# Side-chain changes in a minibinder for a barstar domain protein

The target is a barstar (barnase inhibitor) domain-containing protein from Mycobacteriaceae.

Target sequence: MKTYEIDGSAVASKADFFTEIGRAVNGEGGYFGSNLDALADCLRGGFGTPDDGKFRFVITSYKHVKDAVGEDVWSALLTIFTTEGVDLWLRS

Starting minibinder sequence: SLSFKEYKKYLLNRLLRNVRKVVKMFGPPNEEEIAKEGQRRAKKLFKKLAKLVPSGKSEKGRKKALYEAYTAALHEIVKFIEKAVEASQ

Backbone model:
């Protein structure tokens, strides 16, 4: 089981979230979507994630991320992870 | 392929399962209470929206509208869960 840690304290904007998840999955400068639709596609099809589907995400400092991206984008992020069947854990 | 009625039941079951997944993301102390209320609200909203799907559309069009109702219900319940988790903390 591969766990991708998203450091929420590094996220000061919506764009920073996409930079951070790209780093978490595919390394520094890596890509894992640049908008909500692209993120959903990456989660659905896999883009650097294990082919066997045995992976999960953890967002640390998640309230900071929510504040940085705003409530509507935050709710859409949670909806996308749920809809695509990818496990997500939220930690302070 | 699933009939419209079968697809509706499939989406409802998926919706109820996904409500629990969202609550589990947060892991609140009153997890079961929030999940049960979220499921009750999600079911009510989805059934309301599903009744608005016009019978005169093609079966493909009606299934697309059902999926849109499912997505809308899930999105609204995510907002409810966030508020409920905040209130429990």
């Amino acid at each position: 089981m591969k766990t991708y840690e998203i450091d929420g304290s590094a996220v000061a904007s919506k764009a920073d979230f996409f930079t951070e998840i790209g780093r978490a999955v595919n390394g520094e400068g890596g890509y894992f979507g640049s908008n909500l639709d692209a993120l959903a596609d990456c989660l659905r099809g896999g883009f650097g994630t294990p082919d066997d589907g045995k992976f999960r995400f953890v967002i640390t400092s998640y309230k900071h991320v929510k504040d940085a991206v705003g409530e509507d984008v935050w709710s859409a992020l949670l909806t996308i992870f749920t809809t695509e069947g990818v496990d997500l854990w939220l930690r302070s | 392929s699933l009939s419209f009625k079968e697809y509706k039941k499939y989406l409802l079951n998926r919706l109820l399962r996904n409500v629990r997944k969202v609550v589990k993301m947060f892991g609140p102390p009153n997890e079961e209470e929030i999940a049960k209320e979220g499921q009750r609200r999600a079911k009510k909203l989805f059934k309301k929206l599903a009744k608005l799907v016009p019978s005169g559309k093609s079966e493909k069009g009606r299934k697309k509208a059902l999926y849109e109702a499912y997505t809308a219900a899930l999105h609204e319940i995510v907002k409810f869960i966030e508020k409920a988790v905040e209130a429990s903390q």

Nothing here is measured; every structure and outcome is a prediction.

## Round 1: R14M

Binder Arg14, in helix 1, hydrogen-bonds to the backbone of target Thr83. With methionine in its place, predicted affinity is essentially unchanged, and the starting design remains the parent. Met14 finds no lasting contact, but binder Tyr70 gains a hydrogen bond to Thr83, which may offset the loss.

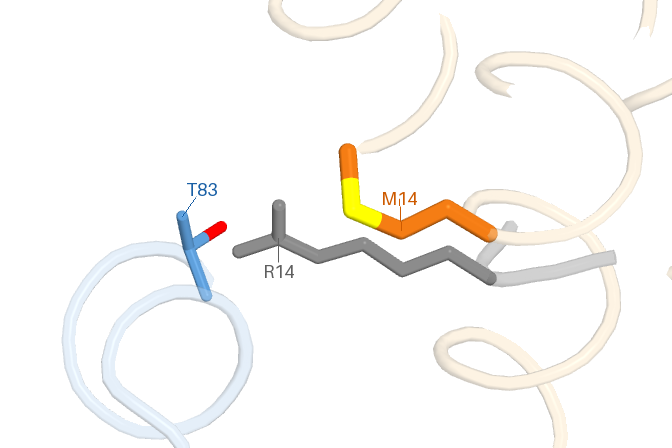
R14M beside target Thr83, with the old side chain gray, the new one orange and the target blue. Throughout, dashed lines are the polar contacts of just the one model drawn; the text follows the consensus of the predictions, so the two can differ.

## Round 2: T71V

Binder Thr71, in helix 3, has no steady contact with the target. Valine replaces its hydroxyl with a methyl group, and predicted affinity increases greatly, making this variant the parent. Val71 only grazes target Thr79 and Thr83, so contacts hardly explain the gain. A nonpolar group may be easier to bury at the interface edge.

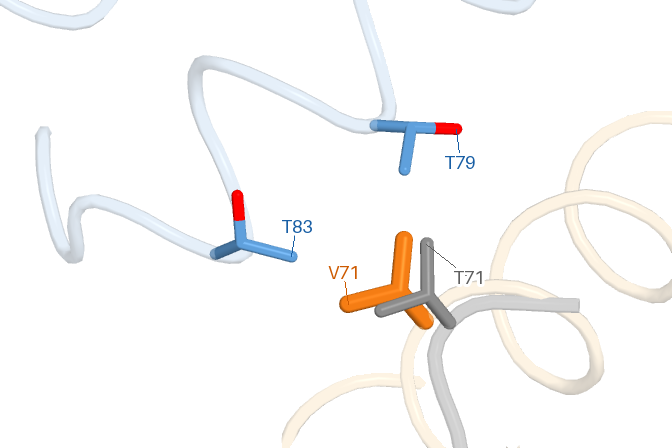
T71V with target Thr79 and Thr83.

## Round 3: M25R

Binder Met25, in helix 1, rests against target Leu88 and Leu90 and shares a backbone hydrogen bond with Leu90. Arginine causes a large decrease in predicted affinity, and the parent stands. The variant cannot be placed reliably on the target, so its contacts are unknown. A charge would probably be costly among these leucines.

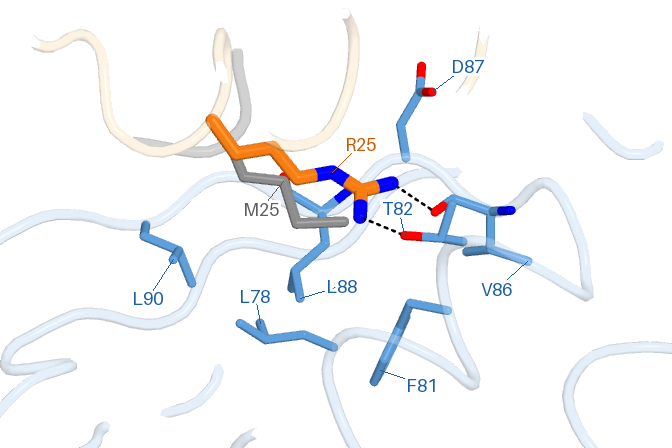
M25R amid target Leu78, Phe81, Leu88 and Leu90.

## Round 4: H75R

In helix 3, binder His75 lies against target Ser75 and Ala76 and hydrogen-bonds to Thr79. Predicted affinity decreases with arginine, so histidine stays. Arg75 still touches Ala76 and bonds to Ser75 and the backbone of target Asp72, but loses Thr79. The long, flexible chain may fit this patch less well than a compact ring.

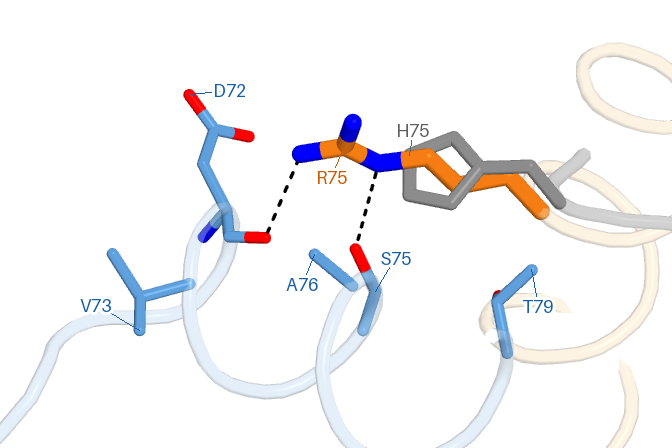
H75R with target Asp72, Ser75, Ala76 and Thr79.

## Round 5: M25F

Phenylalanine replaces binder Met25, the neighbor of target Leu88 and Leu90. Predicted affinity decreases sharply, and the change is dropped. Phe25 keeps methionine's contacts and adds target Leu78, Phe81 and Thr82, while binder His75 loses its bond to target Thr79. More contact need not mean a better fit: the rigid ring may shift how the binder sits.

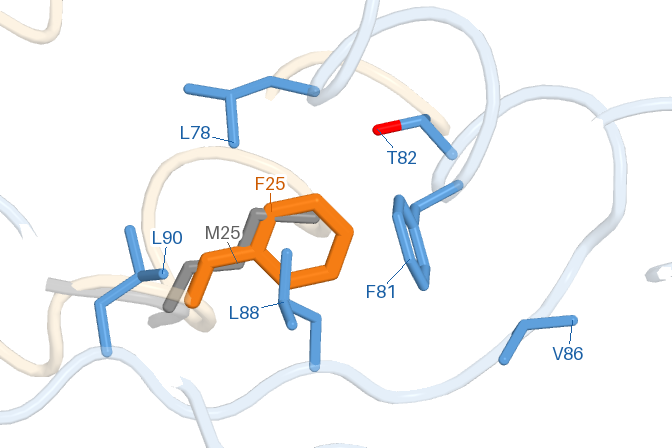
M25F among target Leu78, Phe81, Thr82, Leu88 and Leu90.

## Round 6: L74Y

Binder Leu74, in helix 3, packs against target Thr79 and Thr82. Tyrosine brings a steep decrease in predicted affinity and is not kept. Tyr74 touches Thr79 and bonds to its backbone, but binder Arg14, Asn18 and Val22 lose their hold on target Thr82 and Thr83. The larger ring may wedge that part of helix 1 away.

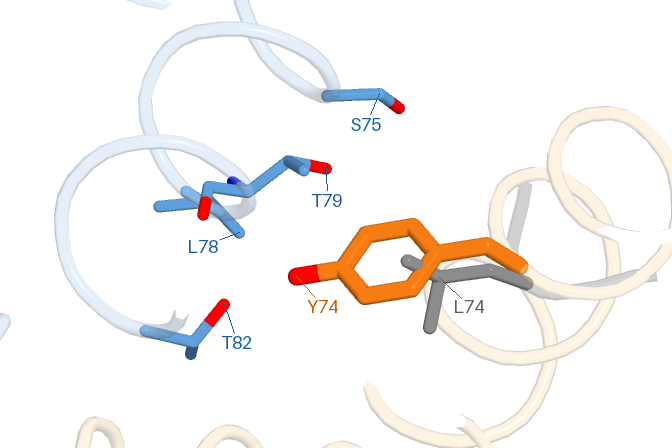
L74Y near target Thr79 and Thr82, with the old binder laid onto the new pose.

## Round 7: V78S

Binder Val78, in helix 3, sits against target Ser75 and Leu78. When it becomes serine, predicted affinity decreases greatly, so the parent keeps valine. Ser78 merely brushes target Thr79, and binder Leu74 and His75 also lose contacts. Valine's branched, nonpolar bulk probably fills space that serine leaves open.

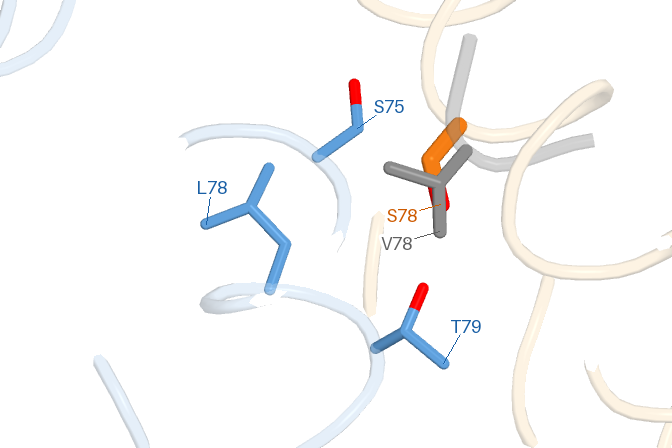
V78S with target Ser75, Leu78 and Thr79.

## Round 8: V22I

Binder Val22, in helix 1, touches target Thr82. Isoleucine adds one carbon; predicted affinity decreases, and the parent is retained. Ile22 still meets Thr82, but binder Leu74, His75 and Val78 give up contacts with the target. The site seems too snug to take extra bulk without disturbing helix 3.

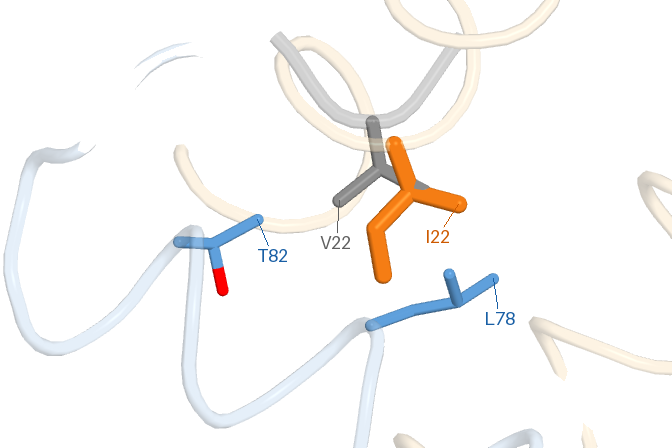
V22I beside target Leu78 and Thr82.

## Round 9: L74Q

Glutamine takes the place of binder Leu74 against target Thr79 and Thr82. The result is a large decrease in predicted affinity, and leucine stays. Gln74 hydrogen-bonds to target Thr83 and the Thr79 backbone but no longer touches Thr82. These bonds probably fail to repay the cost of stripping water from the amide.

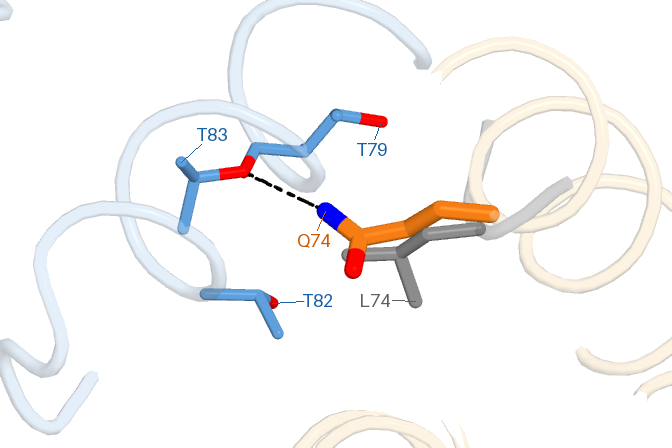
L74Q with target Thr79, Thr82 and Thr83.

## Round 10: L74H

Binder Leu74, spanning target Thr79 and Thr82, now becomes histidine. Predicted affinity decreases steeply, leaving the parent in place. His74 hydrogen-bonds to both threonines, yet binder Val22, His75 and Glu82 lose contacts. Together with tyrosine and glutamine, this suggests that the threonines are better matched by aliphatic packing than by polar partners.

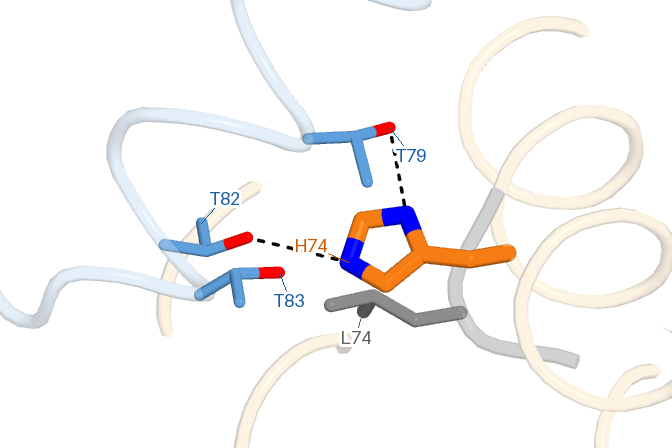
L74H beside target Thr79, Thr82 and Thr83.

## Round 11: N18T

Binder Asn18, in helix 1, leans on target Thr82. Threonine greatly decreases predicted affinity and is set aside. Thr18 keeps that contact, but binder Val22 and Leu74 part from Thr82, and binder Arg14 loses its bond to target Thr83. Branching close to the backbone may disturb the packing here.

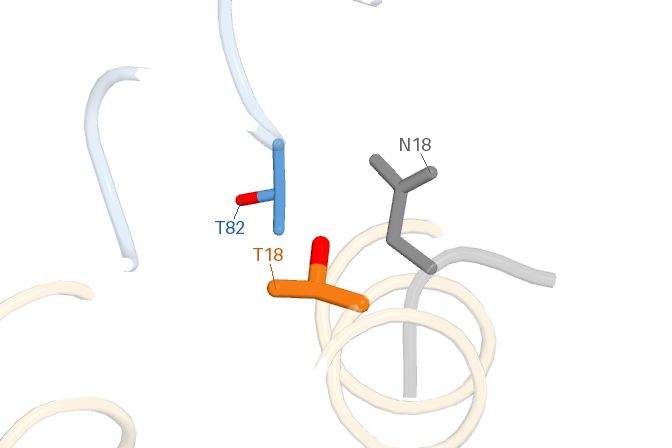
N18T next to target Thr82.

## Round 12: Q89F

Gln89, in the binder's terminal loop, hydrogen-bonds to target Lys63. With phenylalanine there, predicted affinity decreases, and glutamine is retained. Phe89 settles on no target residue. The change likely sacrifices a polar contact and leaves a nonpolar ring without a partner.

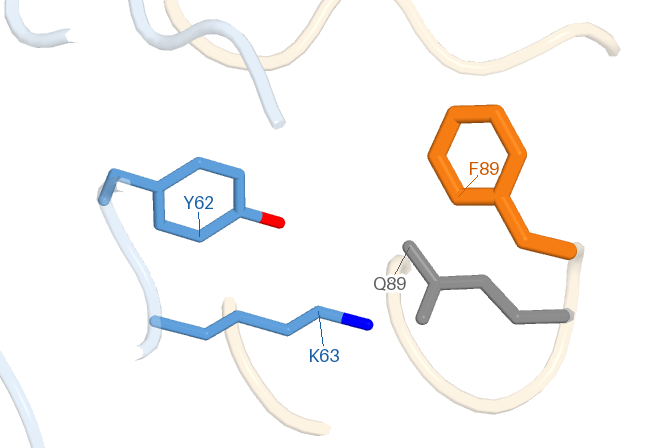
Q89F with target Tyr62 and Lys63.

## Round 13: K24M

In the parent, binder Lys24 of helix 1 only skims target Trp89. Methionine increases predicted affinity, and this variant becomes the parent. Met24 lies against the tryptophan, whose broad indole ring probably suits a flexible, uncharged side chain with a polarizable sulfur.

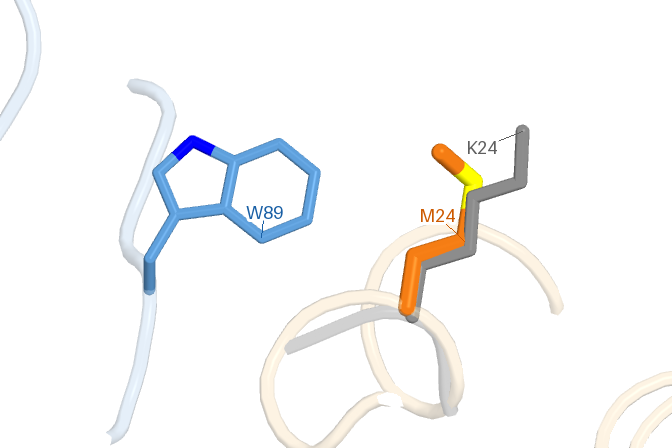
K24M beside target Trp89.

## Round 14: H75Q

Glutamine replaces binder His75, which touches target Ser75 and Ala76 and bonds to Thr79. A large decrease in predicted affinity follows, and histidine stays. Gln75 preserves the packing but loses Thr79, and the salt bridge from binder Glu82 to target Lys66 breaks. An amide apparently cannot reproduce the ring's fit.

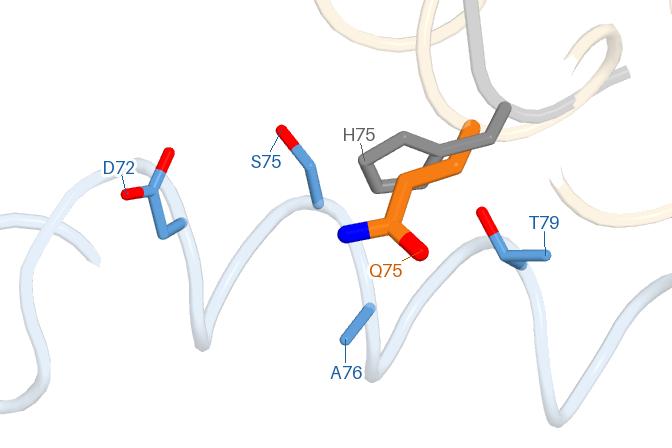
H75Q with target Ser75, Ala76 and Thr79.

## Round 15: H75R

Arginine is tried in the parent carrying Met24, where binder His75 still contacts target Ser75, Ala76 and Thr79. Predicted affinity decreases, this time greatly, and the change is discarded. Arg75 touches Ala76 and bonds to the backbone of target Asp72. Every replacement here loses Thr79, suggesting that histidine's contact with it matters.

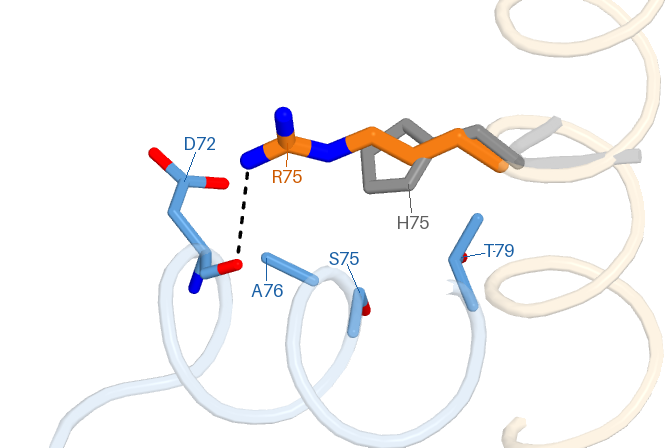
H75R near target Asp72, Ala76 and Thr79.

## Round 16: E82R

Binder Glu82, in helix 3, forms a salt bridge with target Lys66, hydrogen-bonds to target Trp74 and Ser75, and touches target Leu78. Reversing its charge leaves predicted affinity about level, and the parent stands. Arg82 lies along Trp74, Ser75 and Leu78 and pairs with target Glu71. Those gains may cancel against repulsion between Arg82 and Lys66, and between binder Glu86 and Glu71.

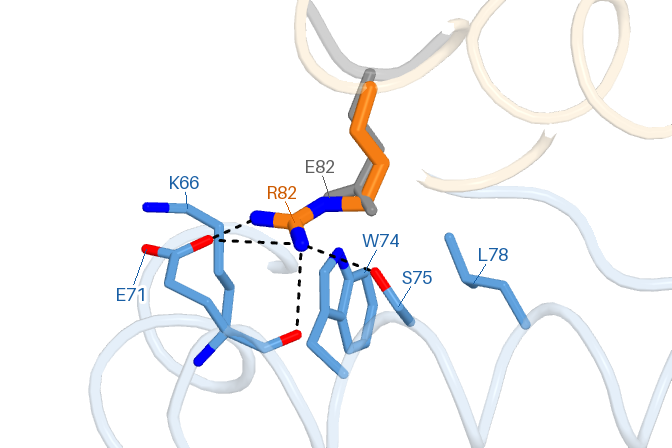
E82R among target Lys66, Glu71, Trp74, Ser75 and Leu78.

## Round 17: E82I

Isoleucine replaces binder Glu82, the partner of target Lys66, Trp74, Ser75 and Leu78. Predicted affinity increases, and the change is carried forward. Ile82 gives up the polar bonds and nestles against Trp74, Ser75 and Leu78, while binder His75 now packs against target Thr79 and bonds to Ser75 instead. Since opposite charges fare alike, this site probably rewards nonpolar cover more than ion pairing.

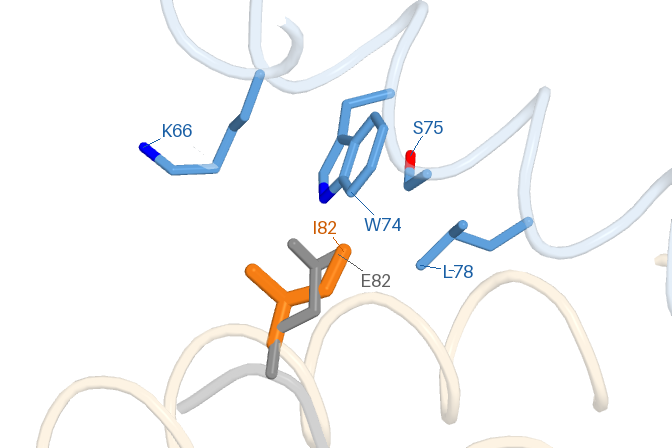
E82I with target Lys66, Trp74, Ser75 and Leu78.

## Round 18: V78S

With Ile82 now a helical turn away, binder Val78 still meets target Ser75 and Leu78. Serine decreases predicted affinity and is not adopted. Ser78 hydrogen-bonds to target Thr79, which may explain the milder loss than in round 7, but the bond seems a poor substitute for valine's packing.

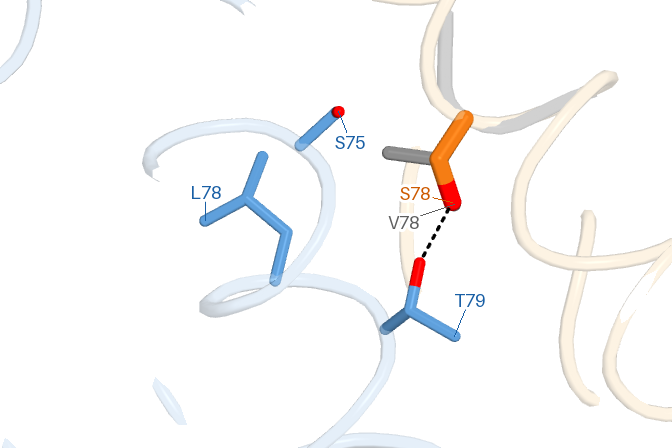
V78S beside target Ser75, Leu78 and Thr79.

## The resulting design

The best design of the series carries T71V/K24M/E82I. Its predicted affinity is far above that of the start, and its interface is modelled with confidence.

Final sequence: SLSFKEYKKYLLNRLLRNVRKVVMMFGPPNEEEIAKEGQRRAKKLFKKLAKLVPSGKSEKGRKKALYEAYVAALHEIVKFIIKAVEASQ

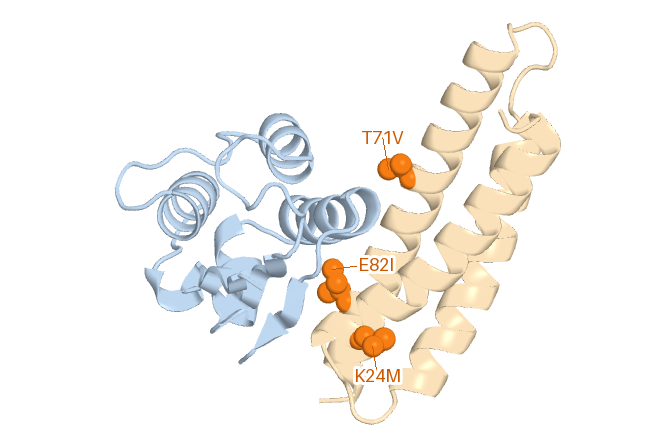
The final complex, with the target pale blue, the binder pale orange and the side chains that differ from the start as orange spheres.

## What this target wants from a binder

The predictions favor closely fitted nonpolar side chains on binder helices 1 and 3. In helix 1, methionines at 24 and 25 cover the target strand from Leu88 to Leu90. Binder Phe26, never varied, touches target Tyr62, Leu78 and Leu90, while binder Asn18 and Val22 fit against target Thr82. In helix 3, aliphatic residues are favored at 71, 74, 78 and 82, facing the target helix from Trp74 to Thr83.

Among the binder's polar residues, the predictions favor His75 beside target Thr79, and Gln89 as a hydrogen-bond partner for target Lys63. Binder Arg14 appears replaceable.

They disfavor a charge or an aromatic ring at binder position 25, extra bulk at 22, threonine at 18, and long polar chains at 75. Polar side chains at 74 and 78 also decrease predicted affinity, even when they make new hydrogen bonds.